The target is a tellurite methyltransferase from Planctomycetia, or possibly one domain of it. Its binding site consists of an exposed strand edge and the neighbouring helices. Nothing here has been tested at the bench: structures and binding outcomes alike are computed.

Target sequence: MSDVLGRETFESIYAGTPAWDIGRPQRALVEVADRVTGTVLDAGCGTGENALFFAGRGHPVLGIDFLEGPIMESRRKAEERGLDAEFARMDALTLLGLDRHFDTVIDSGLFHVFSDEDRARYVAGLAHVTSPGGRLFLL

Starting minibinder, 66 residues: MTRRVELKNGGYAELKYENGTITAKPDENSERIFNEIIVYLPESDEEAIKQFDILEKLIKLLEKYQ

A model of the two together, with the target as the first chain:
């Protein structure tokens, strides 16, 4: 089961632990953790470390990534650590169709990789899933 | 470094870069559009300018879809 188009490129990034994946949350998010409130969406969660960090702090968390491998690894980590975090395979460009809302949205590197056209569509989705008064962390 | 972005409601967003962190905050009357955006970057004036441009674009898009 996989998205055959583009799969090899993205799976080569996530086939193992990439050099940039340090197995822990990004320092910038740890530094602002006290400003994260309520329910959390981790858009482009990768192998789950940021999402799991906030789950460990008691937040209801959904992590999304369009690649199945990272999602499977995230779920494995959540089970292994006893953390109640939800992970779903989802294309972030389809957030307009998600009937859920979050008090905090985290984007760790995803916004910067989109083309201008896709970025506009992504931001429309972010606006849709963010609760009134919600906060965006863009890393 | 700072930049003020005018919003459709007559309010503004203030973009600020200091201590390796960029923040964008709406004025008190514009929190419905967005609350706060935090960007953490390696410290560099050139990168901060690029991120200010990106943040302004992001804010204008958020404003359009609120």
């Amino acid at each position: 089961m996989s998205d055959v188009l583009g799969r090899e490129t993205f799976e080569s990034i996530y086939a193992g632990t990439p050099a940039w994946d340090i197995g822990r949350p990004q320092r910038a998010l740890v530094e602002v953790a006290d400003r994260v409130t309520g329910t959390v969406l981790d858009a482009g969660c990768g192998t789950g470390e940021n999402a799991l960090f906030f789950a460990g702090r008691g937040h209801p968390v959904l992590g999304i990534d369009f690649l199945e491998g990272p999602i499977m690894e995230s779920r494995r980590k959540a089970e292994e650590r006893g953390l109640d975090a939800e992970f779903a395979r989802m294309d972030a460009l389809t957030l307009l169709g998600l009937d859920r809302h979050f008090d905090t949205v985290i984007d760790s590197g995803l916004f910067h990789v989109f083309s201008d056209e896709d970025r506009a569509r992504y931001v429309a989705g972010l606006a849709h899933v963010t609760s009134p008064g919600g906060r965006l962390f863009l890393l | 470094m700072t930049r003020r972005v005018e919003l459709k409601n007559g309010g503004y967003a203030e973009l600020k870069y200091e201590n390796g962190t960029i923040t964008a905050k709406p004025d008190e009357n514009s929190e419905r559009i967005f609350n706060e955006i935090i960007v953490y970057l390696p410290e560099s004036d050139e990168e901060a300018i690029k991120q200010f441009d990106i943040l302004e674009k992001l804010i204008k898009l958020l404003e359009k879809y609120q």

The binder's fourth strand, E36 to Y40, pairs with the target strand through backbone hydrogen bonds to L136 and L138, while binder E36 forms salt bridges with target R35 and R135. Alongside, the binder's helix lays I54, L58, L61, L62 and Y65 across a nonpolar target surface that includes F111, A120, V123 and A127. Each mutant is compared with the working design, the best so far, which begins as this starting sequence.

The first mutant, I37M+I38E+V39I, ranks worse and is set aside. These strand positions originally touch target V32, R35 and L136 to L138, but the mutant cannot be placed reliably, so its contacts are unknown. A charge next to nonpolar target V32 and F137 may be costly, although any of the three edits could be responsible.

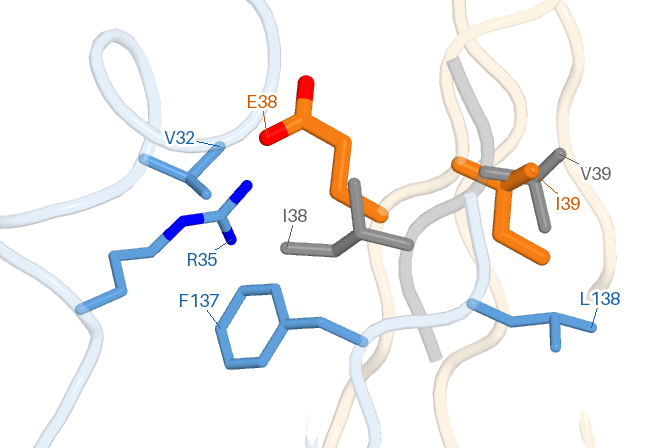
I38E and V39I are overlaid on the earlier pose near target V32, R35, F137 and L138, with old side chains gray, new ones orange and target residues blue. Throughout, dashed lines are the polar contacts of just the one model drawn; the text goes by what most predictions agree on, which may be fewer bonds.

N35Q+I54F is predicted to bind far better. In the binder's loop, Q35 gives up a side-chain hydrogen bond to target G133 and rests against G133 and R135. In the helix, position 54 moves from target F111 to D116, R119 and A120. The pose shifts, and binder R32 and I33 gain backbone hydrogen bonds to target G133. Both the larger ring and the extended pairing may contribute, and both edits are carried forward.

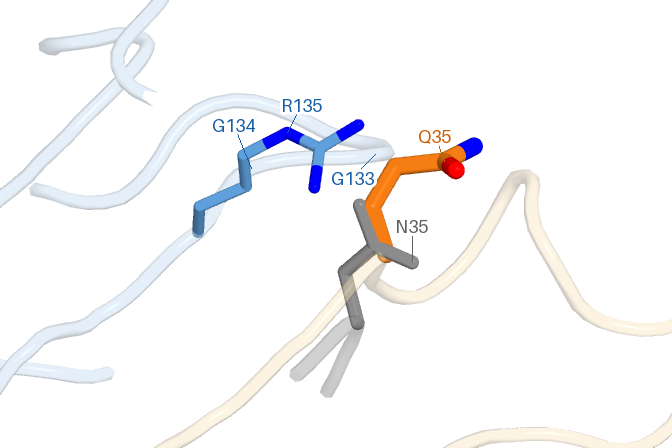
N35Q is shown beside target G133, G134 and R135.

With K50W+F54L+L62Y, all in the helix, the design ranks far worse. W50 loses the lysine's salt bridge to target D116 and finds no lasting partner. L54 touches target F111 and R119 but leaves D116 and A120, while Y62 keeps the leucine's neighbours. A weaker hold around target D116 is a plausible cause, and the edits are dropped.

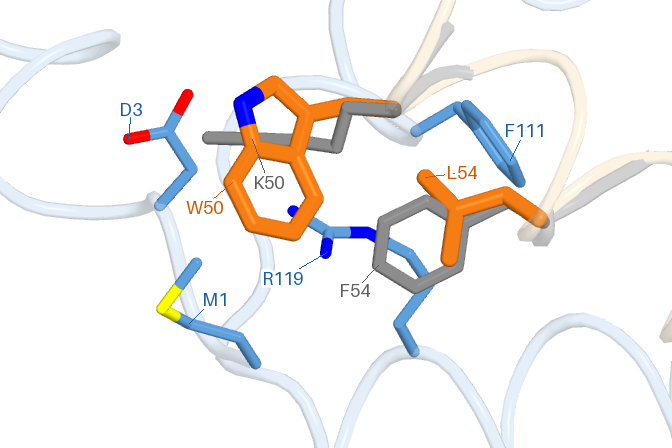
F54L and K50W appear with target M1, D3, F111 and R119, the old binder overlaid on the new pose.

I38V+K57L+L62M is expected to help, and it becomes the working design. V38 preserves the strand pairing and the contact with target F137. On the helix, K57 only grazes target V123, whereas L57 sits against both A120 and V123. M62 retains target A127 and T130 and also reaches L136, and binder Y65 picks up target L96. Fuller coverage of nonpolar surface probably explains the gain, though no single edit can claim it.

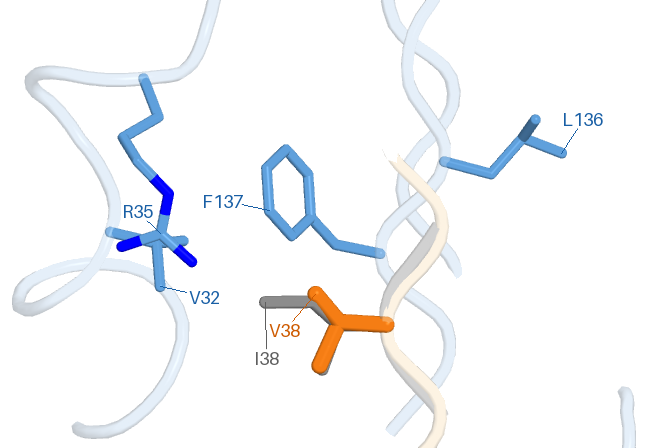
I38V is drawn among target V32, R35, L136 and F137.

The loop edits R32Q+L41V leave the ranking about the same and are not kept. Binder position 32 bonds to target G133 through its backbone, which glutamine supplies as well as arginine. At position 41, either side chain just brushes target H112.

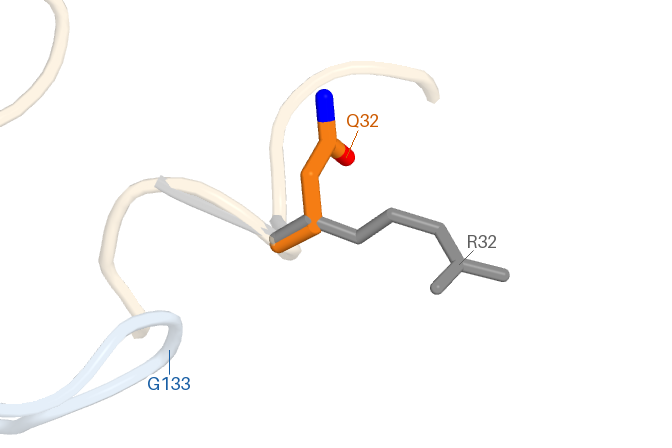
R32Q is shown next to target G133.

Q35R+Y40F is predicted to bind about as well, so the working design stands. The binder's new loop arginine lies close to the like charge of target R135 but keeps the backbone bond to G134. On the strand, F40 reproduces the tyrosine's contacts, including target A28 and L139, suggesting that the hydroxyl adds little.

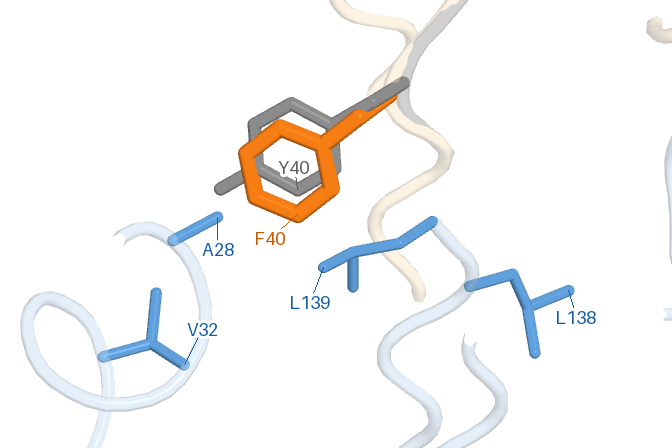
Y40F appears with target A28, V32, L138 and L139.

E31R+E36V ranks far worse and is discarded. Binder loop position 31 stays at the fringe of the interface. On the strand, V36 touches target L136 but loses the glutamate's backbone bond to it, along with the salt bridges to target R35 and R135. Removing the negative partner of those arginines is the likelier cause.

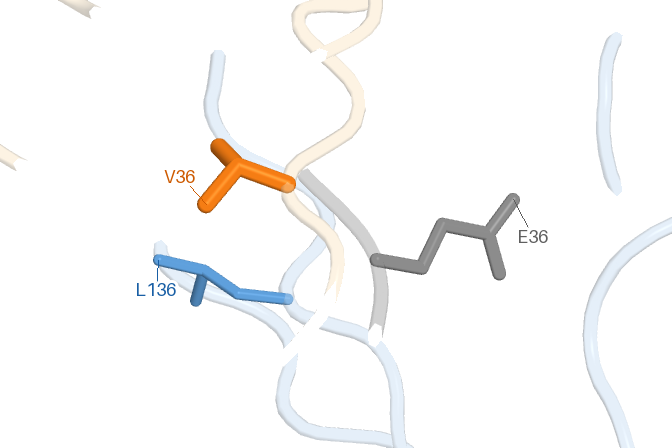
E36V is shown at target L136, with the old binder overlaid on the new pose.

V38M+L61V+Q66V is expected to hurt and is not adopted. The longer M38 adds a contact from the strand to target V32. However, helix position 61 trades target A124 for A127, the terminal residue loosens from target P132, and binder Y65 loses target L96. Losses around the end of the helix may outweigh the added contact.

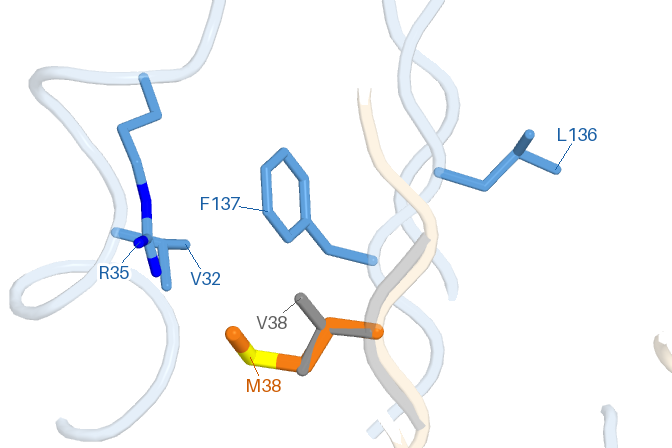
V38M is drawn with target V32, R35, L136 and F137.

Predicted binding is worse for E36Q+Y40F+K50F, which is also dropped. Q36 keeps the backbone bond to target L136, but its neutral amide cannot form salt bridges with target R35 and R135. F50 likewise loses the bridge to target D116, and F40 slips off target A28. Since Y40F was tolerated earlier, suspicion falls on the missing charges.

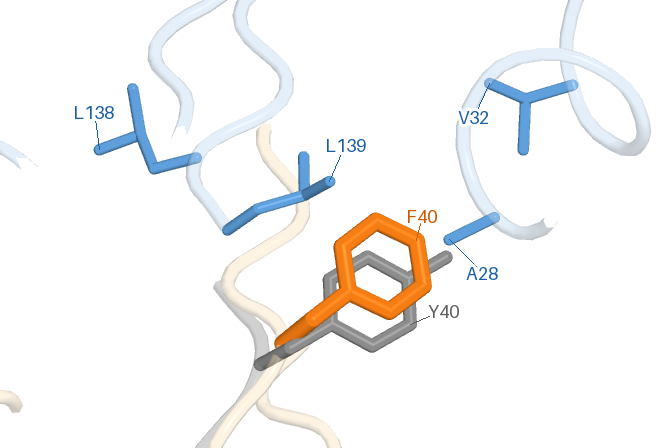
Y40F is shown near target A28, V32, L138 and L139.

L41G+Q51D ranks better, and both edits join the working design. Glycine removes a loop side chain that only skims target H112. In the helix, D51 keeps the contact with target F111 and gains a hydrogen bond to H112, while binder Y40 loses its backbone bond to that histidine. The benefit could come from the new polar contact, a more flexible loop, or both.

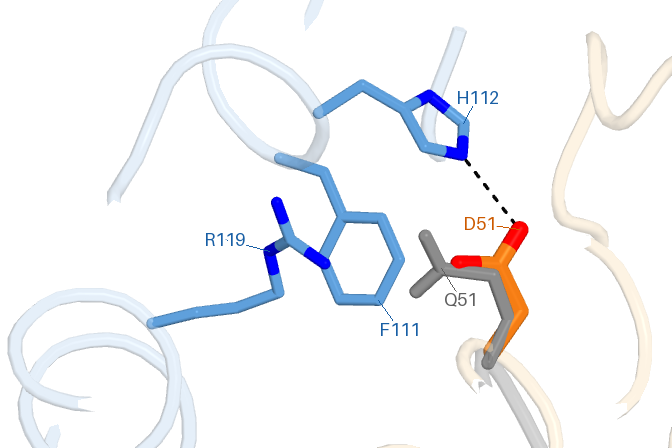
Q51D appears beside target F111, H112 and R119.

R32K+P42A makes no clear difference to the ranking and is left out. K32 retains the backbone bond to target G133, and A42, like the proline, hardly meets target H112. Neither loop side chain seems to carry much of the interface.

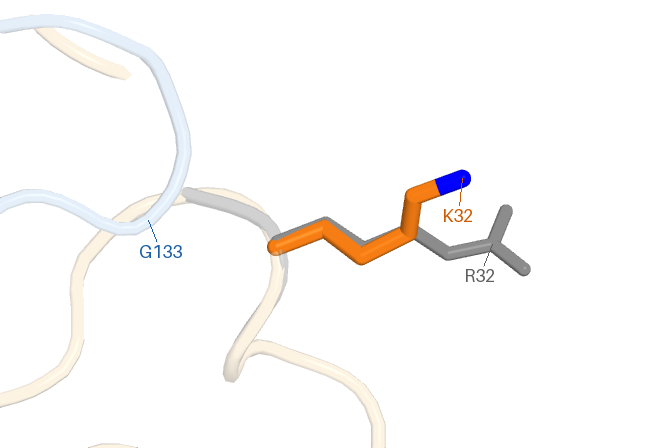
R32K is drawn next to target G133.

I37F+L58R is predicted to bind far worse and is rejected. F37 adds target R135 to the strand's contact with L136. R58 hydrogen bonds to target T130, but brings a charge from the helix in among target V123, L126 and L136. Binder V39 and D51 also lose target F111. Burying a charge probably costs more than the hydrogen bond repays, although the bulkier F37 may share the blame.

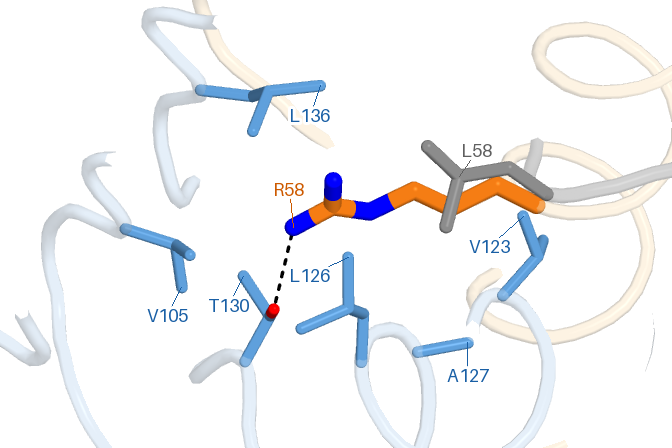
L58R is shown among target V105, V123, L126, A127, T130 and L136.

I33L+E36D ranks level with the working design, which is retained. L33 keeps the loop's backbone bond to target G133. Although shorter than glutamate, D36 still forms salt bridges with target R35 and R135, suggesting that charge matters more here than exact length.

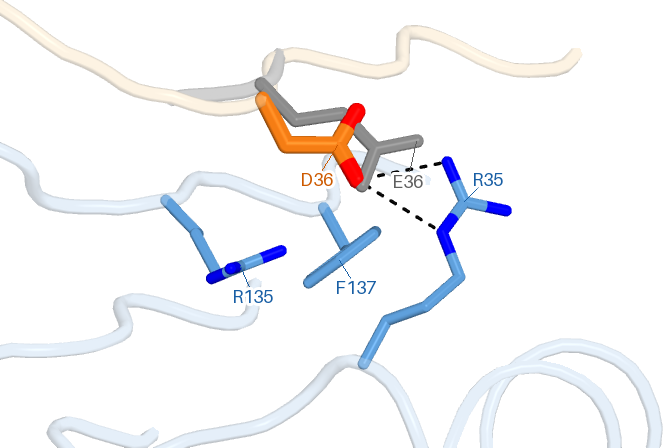
E36D appears with target R35, R135 and F137.

At the same positions, I33T+E36W is expected to hurt and is not kept. T33 preserves the backbone bond, and W36 still lies against target R35 and F137, but the salt bridges are gone. A large contact surface apparently cannot replace the negative charge.

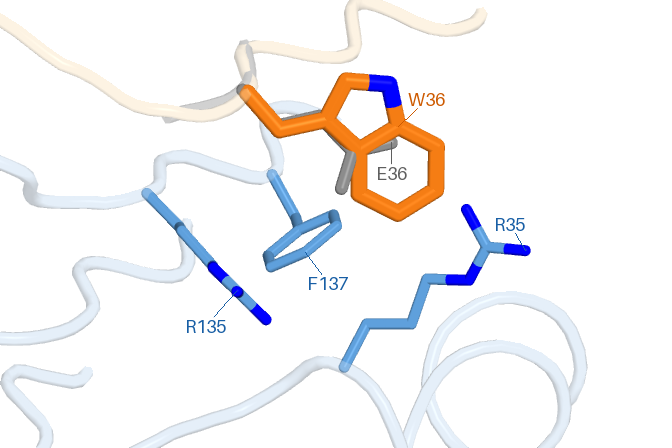
E36W is drawn with target R35, R135 and F137.

R32G+Y40E+Y65W leaves predicted binding roughly unchanged, so the working design stays. Even glycine maintains the loop's backbone bond to target G133. E40 keeps the strand pairing but loses target A28, while W65 adds target A124 to its helix contacts. Binder D51 and F54 lose target F111. These gains and losses may cancel, or may each be small.

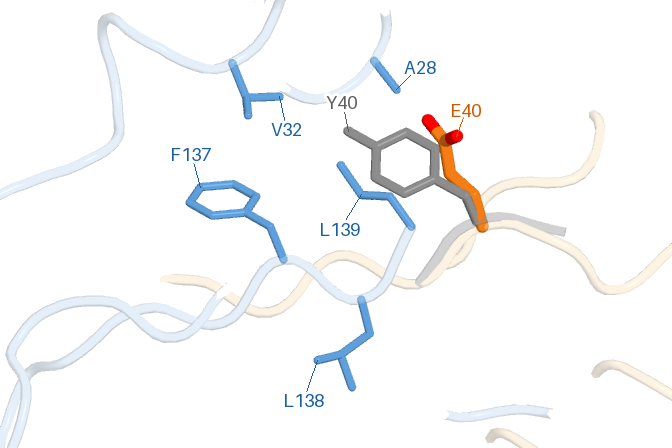
Y40E is shown near target A28, V32, F137, L138 and L139.

I33L+D51N ranks about the same and is passed over. The loop's backbone bond persists. N51 loses the hydrogen bond to target H112 and only grazes F111, while binder Y40 regains its backbone bond to target H112. That exchange may compensate, and it cautions against crediting D51 alone for the earlier gain.

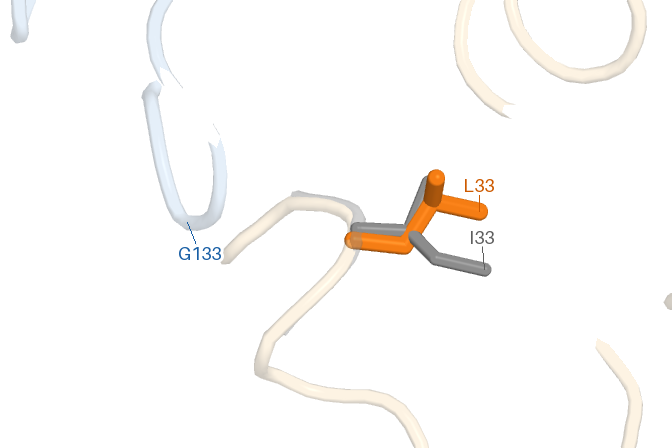
I33L appears beside target G133.

E31N+Y40L is expected neither to help nor to hurt, and is not carried forward. N31 remains in marginal contact with target G133. L40 gives up target A28 but holds L139 and the backbone bond to L138, so this end of the binder's strand does not seem to need a ring.

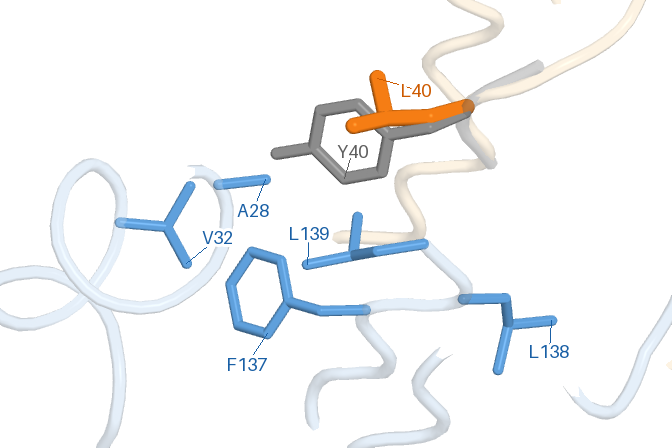
Y40L is drawn with target A28, V32, F137, L138 and L139.

For R32L+K50R, predicted binding is about the same, and the working design is unchanged. L32 keeps the backbone bond to target G133. R50 loses the salt bridge to target D116, while binder D51 gains one with target R119. Either the new bridge makes up for the old, or the old one matters little.

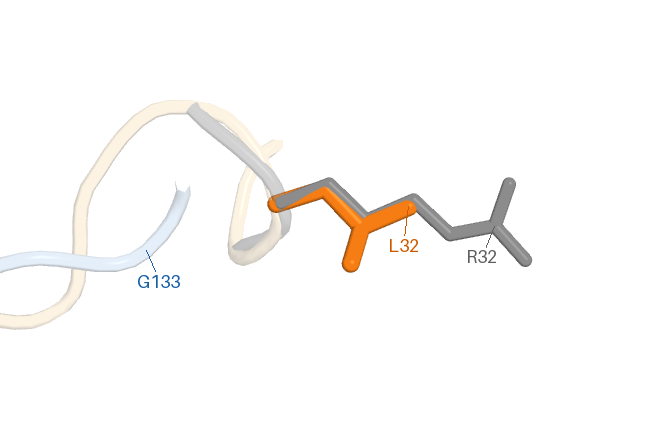
R32L is shown next to target G133.

F34E+E36S+Y40W ranks far worse and is dropped. W40 spreads onto target V32, F137 and L138, and loop position 34 remains peripheral. S36, however, loses the salt bridges to target R35 and R135, and binder R32, I33 and Q35 lose their backbone bonds to target G133 and G134. The extra nonpolar contact apparently cannot offset the missing salt bridges and the loosened loop.

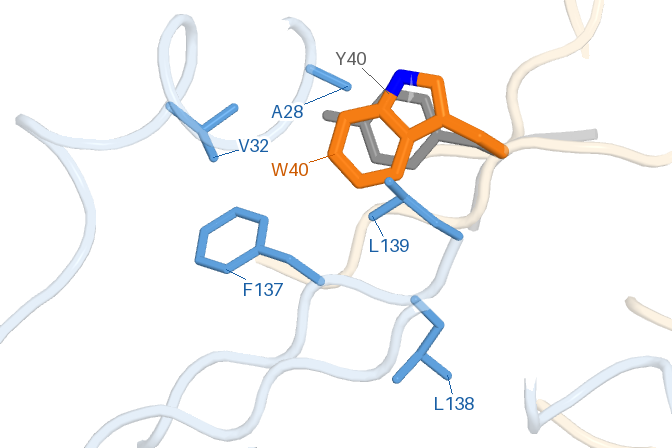
Y40W appears among target A28, V32, F137, L138 and L139.

The best design overall carries N35Q+I38V+L41G+Q51D+I54F+K57L+L62M. It is predicted to bind far better than the start, and its interface is modelled with confidence.

Final sequence: MTRRVELKNGGYAELKYENGTITAKPDENSERIFQEIVVYGPESDEEAIKDFDFLELLIKLMEKYQ

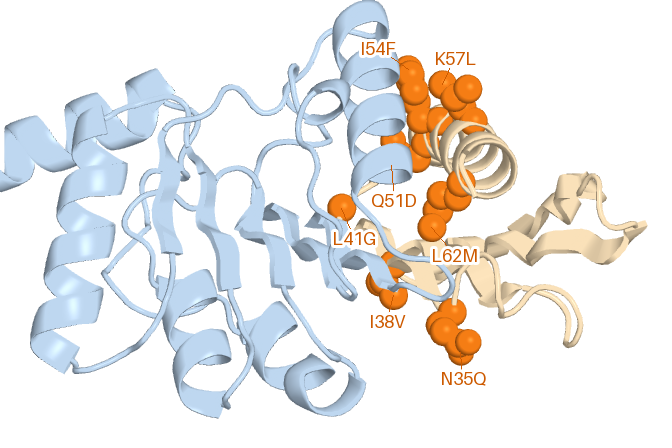
The final complex shows the target in pale blue and the binder in pale orange, with side chains that differ from the start as orange spheres.

Against this target, the predictions favor a binder whose loop and strand pair, backbone to backbone, with target G133, G134, L136 and L138. The clearest side-chain preference is for an acid at binder position 36, facing target R35 and R135. Glutamate and aspartate both serve, whereas every mutant with a neutral residue there ranks worse, though each carries other edits too. Binder positions 37 to 39 are best left nonpolar and modest in size. Positions 32 and 40, which bond through their backbones, accept very different side chains.

On the binder's helix, the predictions favor broad nonpolar coverage: phenylalanine at 54 near target F111 and A120, leucines at 57 and 58 over target V123, and methionine at 62 by target A127 and L136, with binder L61 and Y65 extending the patch. Polar side chains suit the rim, with lysine or arginine at binder position 50 and aspartate or asparagine at 51. The predictions argue against charges at the nonpolar contacts made by binder positions 38 and 58, aromatic rings at 50, and trading the acid at 36 for more bulk.